Researcher: The target is a MarR family DNA-binding transcriptional regulator from Actinomycetes.

Target sequence: MSEALNPAALLPHLMQLGTVLNRSQLVERAMEQVGVPLERPGLTVLITLRMAGQPLRVGEIAARMQVVGPHVTRLLHDLERTGLVQRVTDPTDQRARLIELTGSGAAAAGRYLEAVLGWFTGAIADWPEEDQQTFGRLLGRFVDDLRARMDDLG

Starting minibinder sequence: SKKNQYEILLSLFKAMIIILEFQIKMIKKEIEKNGGKNSEEAEKMIKQLKQIIQFLENLISYIEEKL

Here is the predicted structure of the unmutated complex.
Amino acid sequence: MSEALNPAALLPHLMQLGTVLNRSQLVERAMEQVGVPLERPGLTVLITLRMAGQPLRVGEIAARMQVVGPHVTRLLHDLERTGLVQRVTDPTDQRARLIELTGSGAAAAGRYLEAVLGWFTGAIADWPEEDQQTFGRLLGRFVDDLRARMDDLG
Amino acid sequence: SKKNQYEILLSLFKAMIIILEFQIKMIKKEIEKNGGKNSEEAEKMIKQLKQIIQFLENLISYIEEKL
């Protein structure tokens, strides 16, 4: 009764997962859940600010997005006009202008992130609870072991 | 449960990041091995892999806030 796991049987599944993440359809469908007119670069600004967890200068946003500052400035004008971001003054440097999410901007970013996560959780939502618990435990162990082996490769 | 699902996703995204970081390291070693030749395509690929890593890190951070 030795039915050893064949690691090569996992490779097609891992390749398929990579393909899913490269598809723009996931992002486009998640963007439909944002609930406001928003193009992908504007969404990227919102997510950048959401994940920073603090107000950022225009240059910092541009650096994180790997685009030039004037492009970000144009995006910010549109986002500010629609109430998704706002400008604030740095308390340690009153000449500095920072950008932060409004409540509406944070909600829009959250709807996008929830839609993306919902797509993933939906794939396993019907699994028996025991299977979810076992998979999570084994996958967590795999991550720990993999990280240890990568550290050894130096 | 939603909690179990989120823990699965955390582990999955972390595994993917480890693999992507390894791929970037291998690409960088190949660039150094060739003295920097043909680096334009390799740097474009590194940029794409880093964007995927950032996307995954954003999802991980968001899930951790929920848990």

Modeller: All structures and binding outcomes here come from computational prediction, not measurement.

Researcher: In the first trial, does the binder change F55→E weaken binding?

Modeller: No, it is predicted to strengthen it. The phenylalanine, on helix 2, only grazes target L21, Y112 and V116, whereas glutamate forms a salt bridge with target R40. An underused hydrophobic ring gives way to a charge with a partner, which plausibly explains the gain. This design becomes the parent.

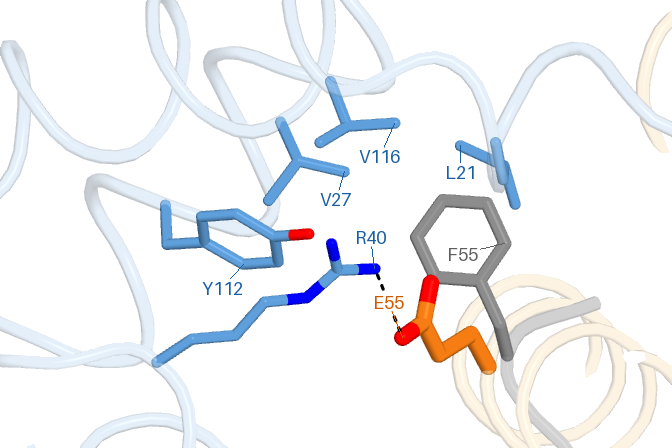
F55→E near target L21, R40, Y112 and V116, with the old side chain gray, the new one orange and target residues blue. Dashes in these pictures mark polar contacts in a single prediction; the discussion ignores those that don't recur across predictions.

Researcher: In the model, do N4→F, E55→D, E65→M and K66→S tighten or loosen the complex?

Modeller: They loosen the modelled complex. Aspartate seems too short to reach target R40, and the salt bridges from positions 65 and 66 to target R50 and E114 also vanish. Binder F4 trades a hydrogen bond to target E129 for packing against Q132 and Q133. Any of these losses could contribute, and the parent stays.

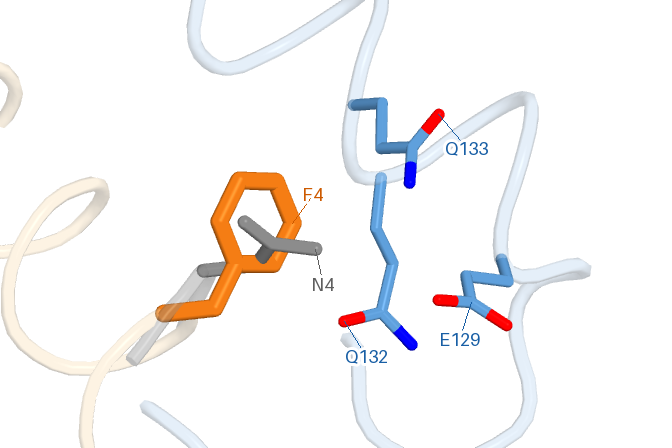
N4→F beside target E129, Q132 and Q133.

Researcher: What's S11→E likely to do to binding?

Modeller: Likely nothing, by the prediction. Both residues rest against target L139 from helix 1. Glutamate also reaches target G140 but finds no charged partner, and serine stays.

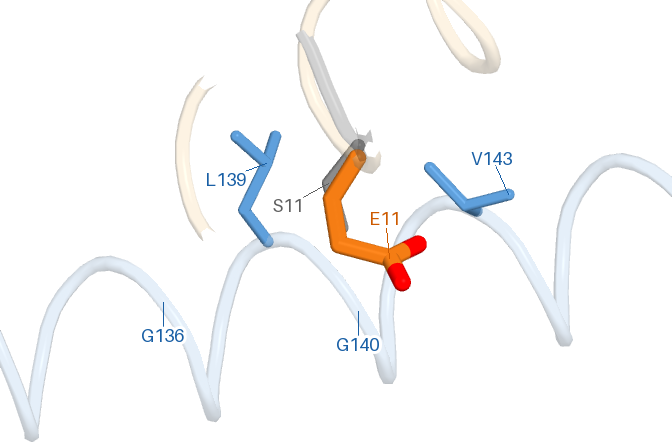
S11→E near target L139 and G140.

Researcher: Do Q5→D, L12→I, K50→R and Y62→D weaken binding?

Modeller: Yes, predicted binding falls sharply. The binder cannot be placed reliably, so its new contacts are unknown. In the parent, Q5 meets target T121 and I124, L12 meets target L17 and F120, and K50 skims target Q66. Binder Y62 spans target R50, M51, L113, E114 and L117. Aspartate could hardly cover that surface, though this rejected set isolates no cause.

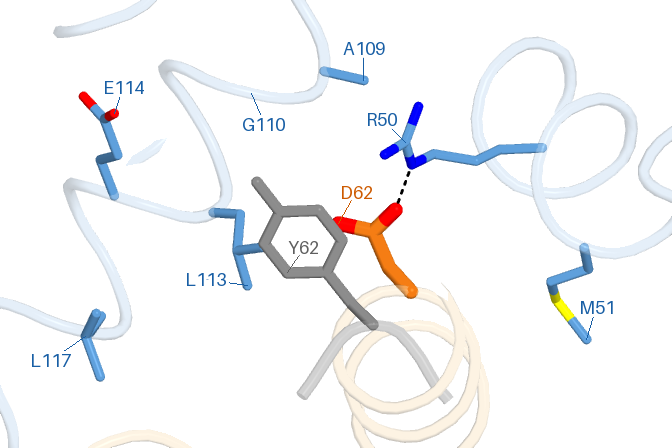
Y62→D with target R50, M51, L113, E114 and L117.

Researcher: Does L9→F tighten or loosen the modelled complex?

Modeller: It loosens it in the model, so leucine stays. On helix 1, leucine sits against target L117, F120 and T121. Phenylalanine exchanges L117 for I124, while binder L12 loses target F120 and binder M16 loses target G18. The larger ring may disturb its neighbours' fit.

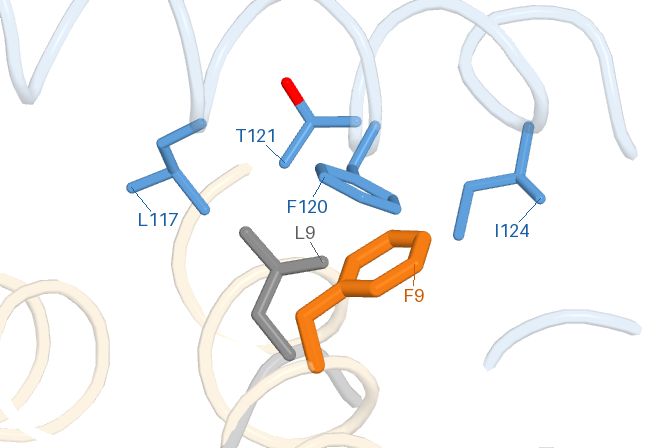
L9→F among target L117, F120, T121 and I124.

Researcher: What's K50→T likely to do?

Modeller: Likely nothing to predicted binding. Either side chain on helix 2 merely brushes target Q66, so little seems at stake. The parent keeps lysine.

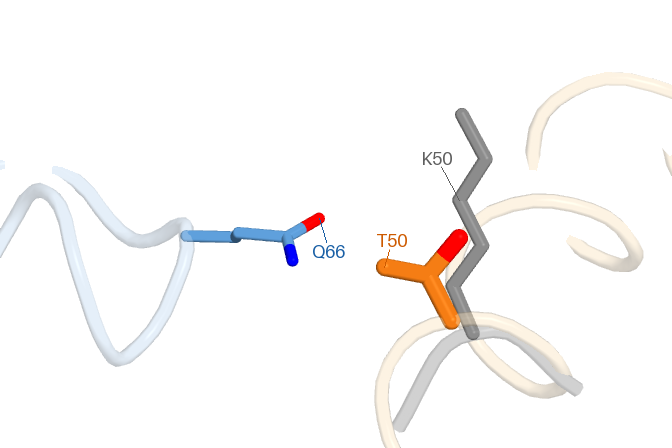
K50→T beside target Q66.

Researcher: Do L9→K, L20→Y, Q23→R and M26→Q weaken binding?

Modeller: Yes, greatly in the prediction, and none is kept. Binder K9 hydrogen bonds to target T121 and the L117 backbone, and binder Y20 to the target G18 backbone. But positions 23 and 26 lose some or all contact with target M15, and binder N4 loses its bond to target E129. Putting a charge into leucine's hydrophobic site may cost more than the new bonds repay, though the other helix 1 changes could share the blame.

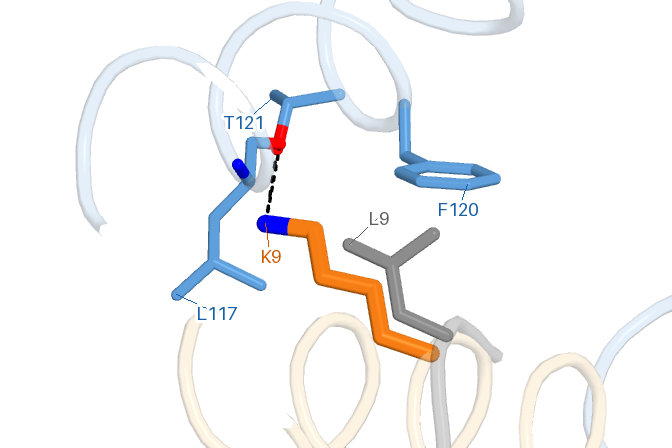
L9→K near target L117, F120 and T121.

Researcher: In the model, do S1→T, L12→Y, F13→P and L20→W tighten or loosen the complex?

Modeller: They loosen it severely, with no dependable arrangement predicted. In the parent, S1 bonds to target E129 and Q132, L12 and F13 meet target F120, and L20 lies on target G18. Proline could disrupt helix 1, and the larger rings could crowd the interface, but no contacts confirm this. The parent stands.

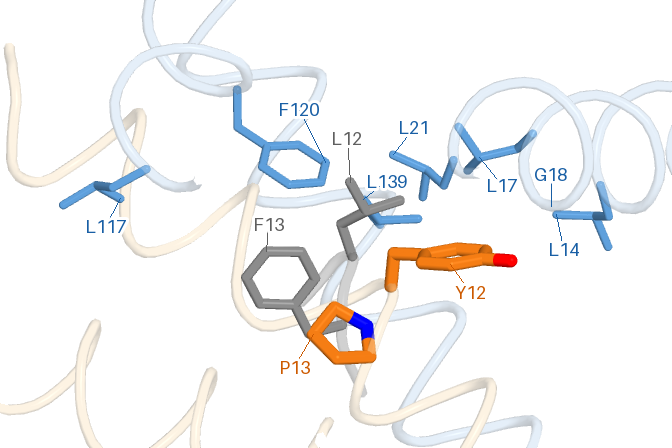
L12→Y and F13→P with target L17, L117 and F120.

Researcher: What's E21→R likely to do to binding?

Modeller: Likely nothing, according to the model. Glutamate on helix 1 pairs with target R147, while arginine makes no lasting contact. That bridge seems dispensable, perhaps because water competes for both charges. The change is not carried forward.

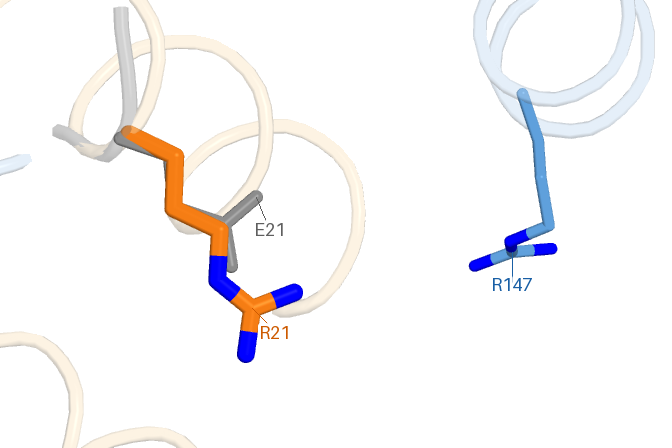
E21→R beside target R147.

Researcher: Do N4→Q, Y6→F, I8→V and F13→W weaken binding?

Modeller: Yes, they are predicted to, and the parent stays. Along helix 1, Q4 bonds to target Q133 and the E129 backbone, and binder F6 gains target L117. However, binder V8 exchanges target Q132 for G136, and binder W13 loses target L117. These mixed shifts don't single out a cause.

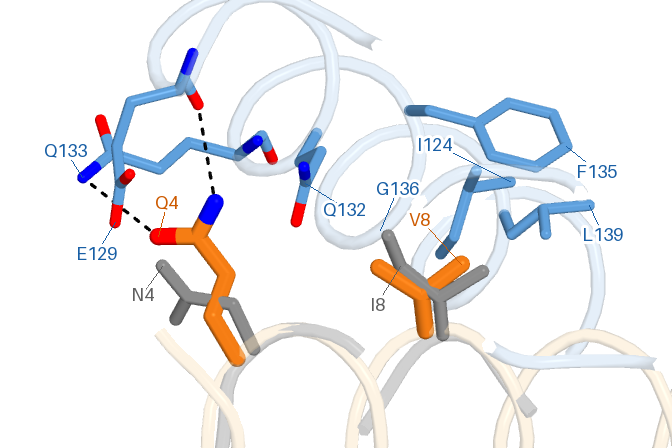
I8→V and N4→Q near target I124, E129, Q132, Q133 and F135.

Researcher: Does I52→M tighten or loosen the complex?

Modeller: Neither; the modelled complex is about as tight. Both side chains lean from helix 2 against target N22, so methionine's extra reach finds nothing new. Isoleucine stays.

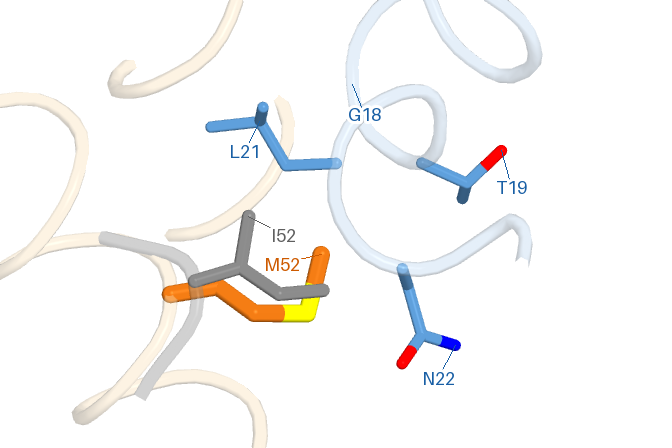
I52→M near target T19 and N22.

Researcher: What's K66→A likely to do?

Modeller: Predicted binding hardly moves. Near the end of helix 2, alanine gives up lysine's salt bridge with target E114 and its contact with L117. Binder Y6 picks up target L117, which may compensate. The parent retains lysine.

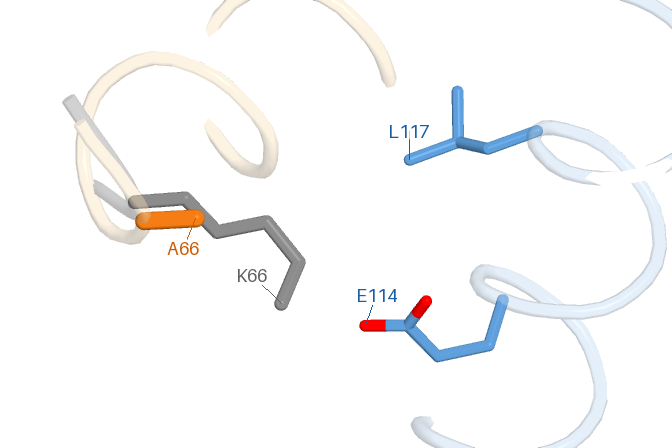
K66→A beside target E114 and L117.

Researcher: Do L9→I, F13→W, K47→Y and N58→L weaken binding?

Modeller: No, they strengthen predicted binding, and all four enter the new parent. Binder I9 keeps only target F120, while binder W13 holds target L117 and F120, as phenylalanine did. Position 47 loses its faint contact with target Q66. On helix 2, L58 meets target I47 and M51, a hydrophobic pair that should suit leucine better than asparagine. Binder Q54 also gains a hydrogen bond to the target M65 backbone. No single change can be credited.

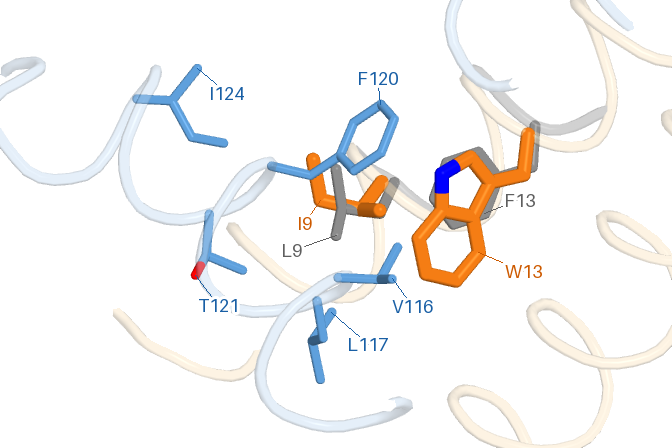
L9→I and F13→W near target L117, F120 and T121.

Researcher: In the model, does Y62→E tighten or loosen the complex?

Modeller: It loosens the modelled complex drastically, so tyrosine stays. Tyrosine lies across target M51, L113 and E114 and hydrogen bonds to E114. Glutamate loses E114 and bridges to target R50, while binder E65 loses its own bridge there. One ion pair apparently just replaces another, at the price of the ring and its hydroxyl.

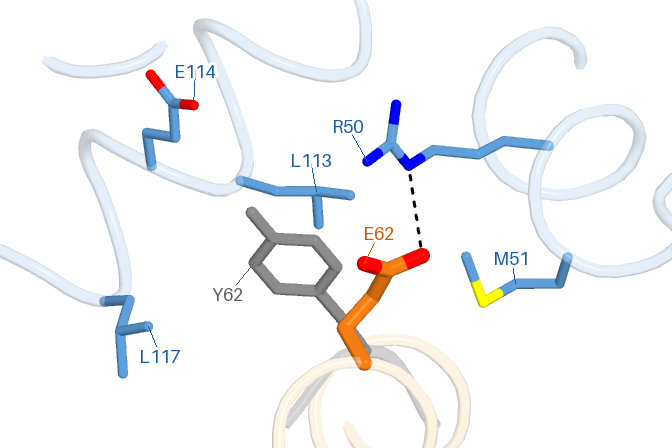
Y62→E among target R50, M51, L113 and E114.

Researcher: What are I9→L, S11→N, Q51→K and L58→N likely to do?

Modeller: Likely diminish binding, the model says, so none is kept. Position 9 still meets target F120, position 11 adds target G140, and position 51 just reaches target Q66. Asparagine returns a polar group to target I47 and M51, and binder L12 loses target F120. This fits a preference for leucine at 58 without isolating it.

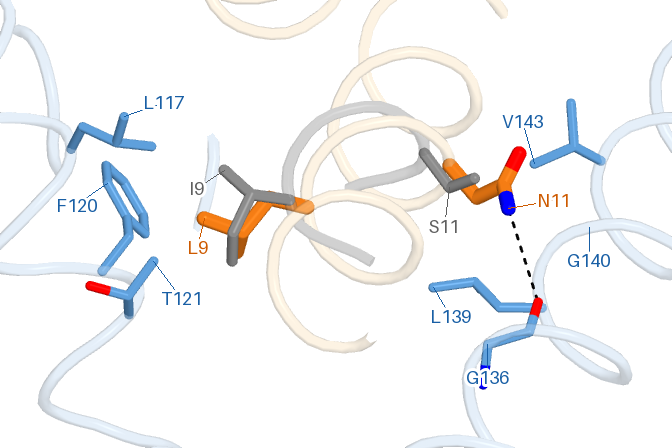
S11→N and I9→L near target F120, L139 and G140.

Researcher: Does I9→V weaken binding?

Modeller: No, predicted binding looks unaffected. Valine, also branched and hydrophobic, keeps target F120 and adds T121. Binder Q54 loses its bond to target M65, suggesting that bond is not essential. Isoleucine stays.

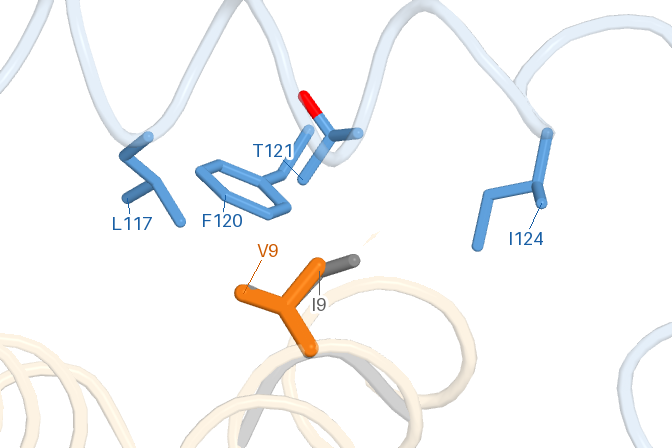
I9→V beside target F120 and T121.

Researcher: Does I19→M tighten or loosen the complex?

Modeller: Neither; modelled binding is about the same. Isoleucine on helix 1 nestles against target L14 and M15, whereas methionine only skims them and G18. Close packing here appears to matter little, and the parent is retained.

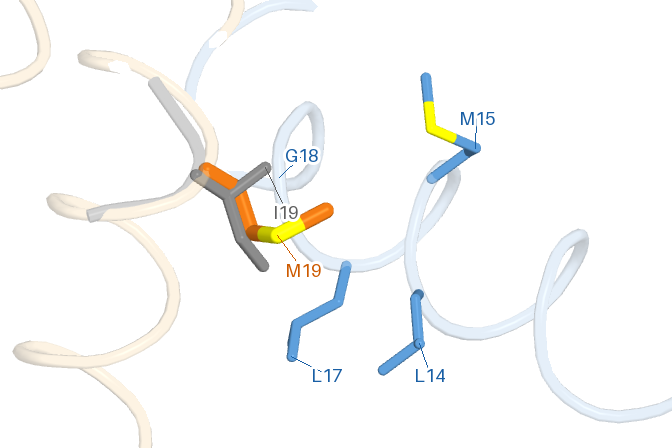
I19→M near target L14, M15 and G18.

Researcher: Which design comes out best overall?

Modeller: The predictions favor the one carrying L9→I, F13→W, K47→Y, F55→E and N58→L: SKKNQYEIILSLWKAMIIILEFQIKMIKKEIEKNGGKNSEEAEKMIYQLKQIIQELELLISYIEEKL

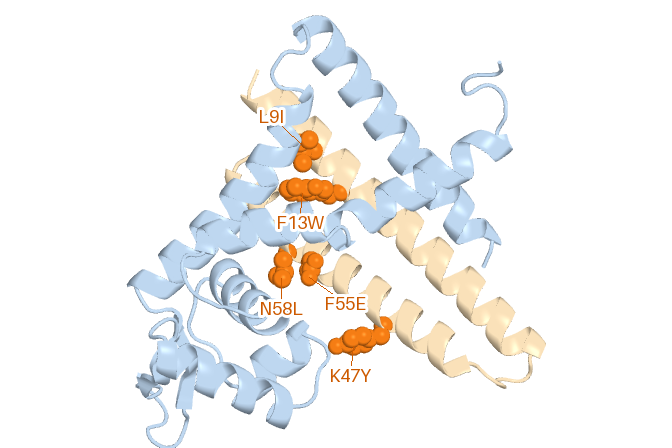
The final complex, with the target pale blue, the binder pale orange and side chains that differ from the start as orange spheres.

Researcher: What does this target want from a binder?

Modeller: The predictions favor a hydrophobic helix 1 face, with binder positions 9, 12 and 13 gathered around target F120. Position 9 suits a modest aliphatic side chain such as isoleucine or valine. On helix 2, the clearest preferences are glutamate at 55, facing target R40, and tyrosine at 62, covering target M51, L113 and E114. Leucine at 58, against target I47 and M51, looks useful, though only in combined changes. The salt bridges from binder positions 21 and 66 each appear optional, and 11, 19, 50 and 52 tolerate the single changes tried.

The predictions argue against phenylalanine at 9 and an acid at 62. Less certainly, because they come with other changes, lysine at 9, proline at 13 and the shorter aspartate at 55 also look worth avoiding.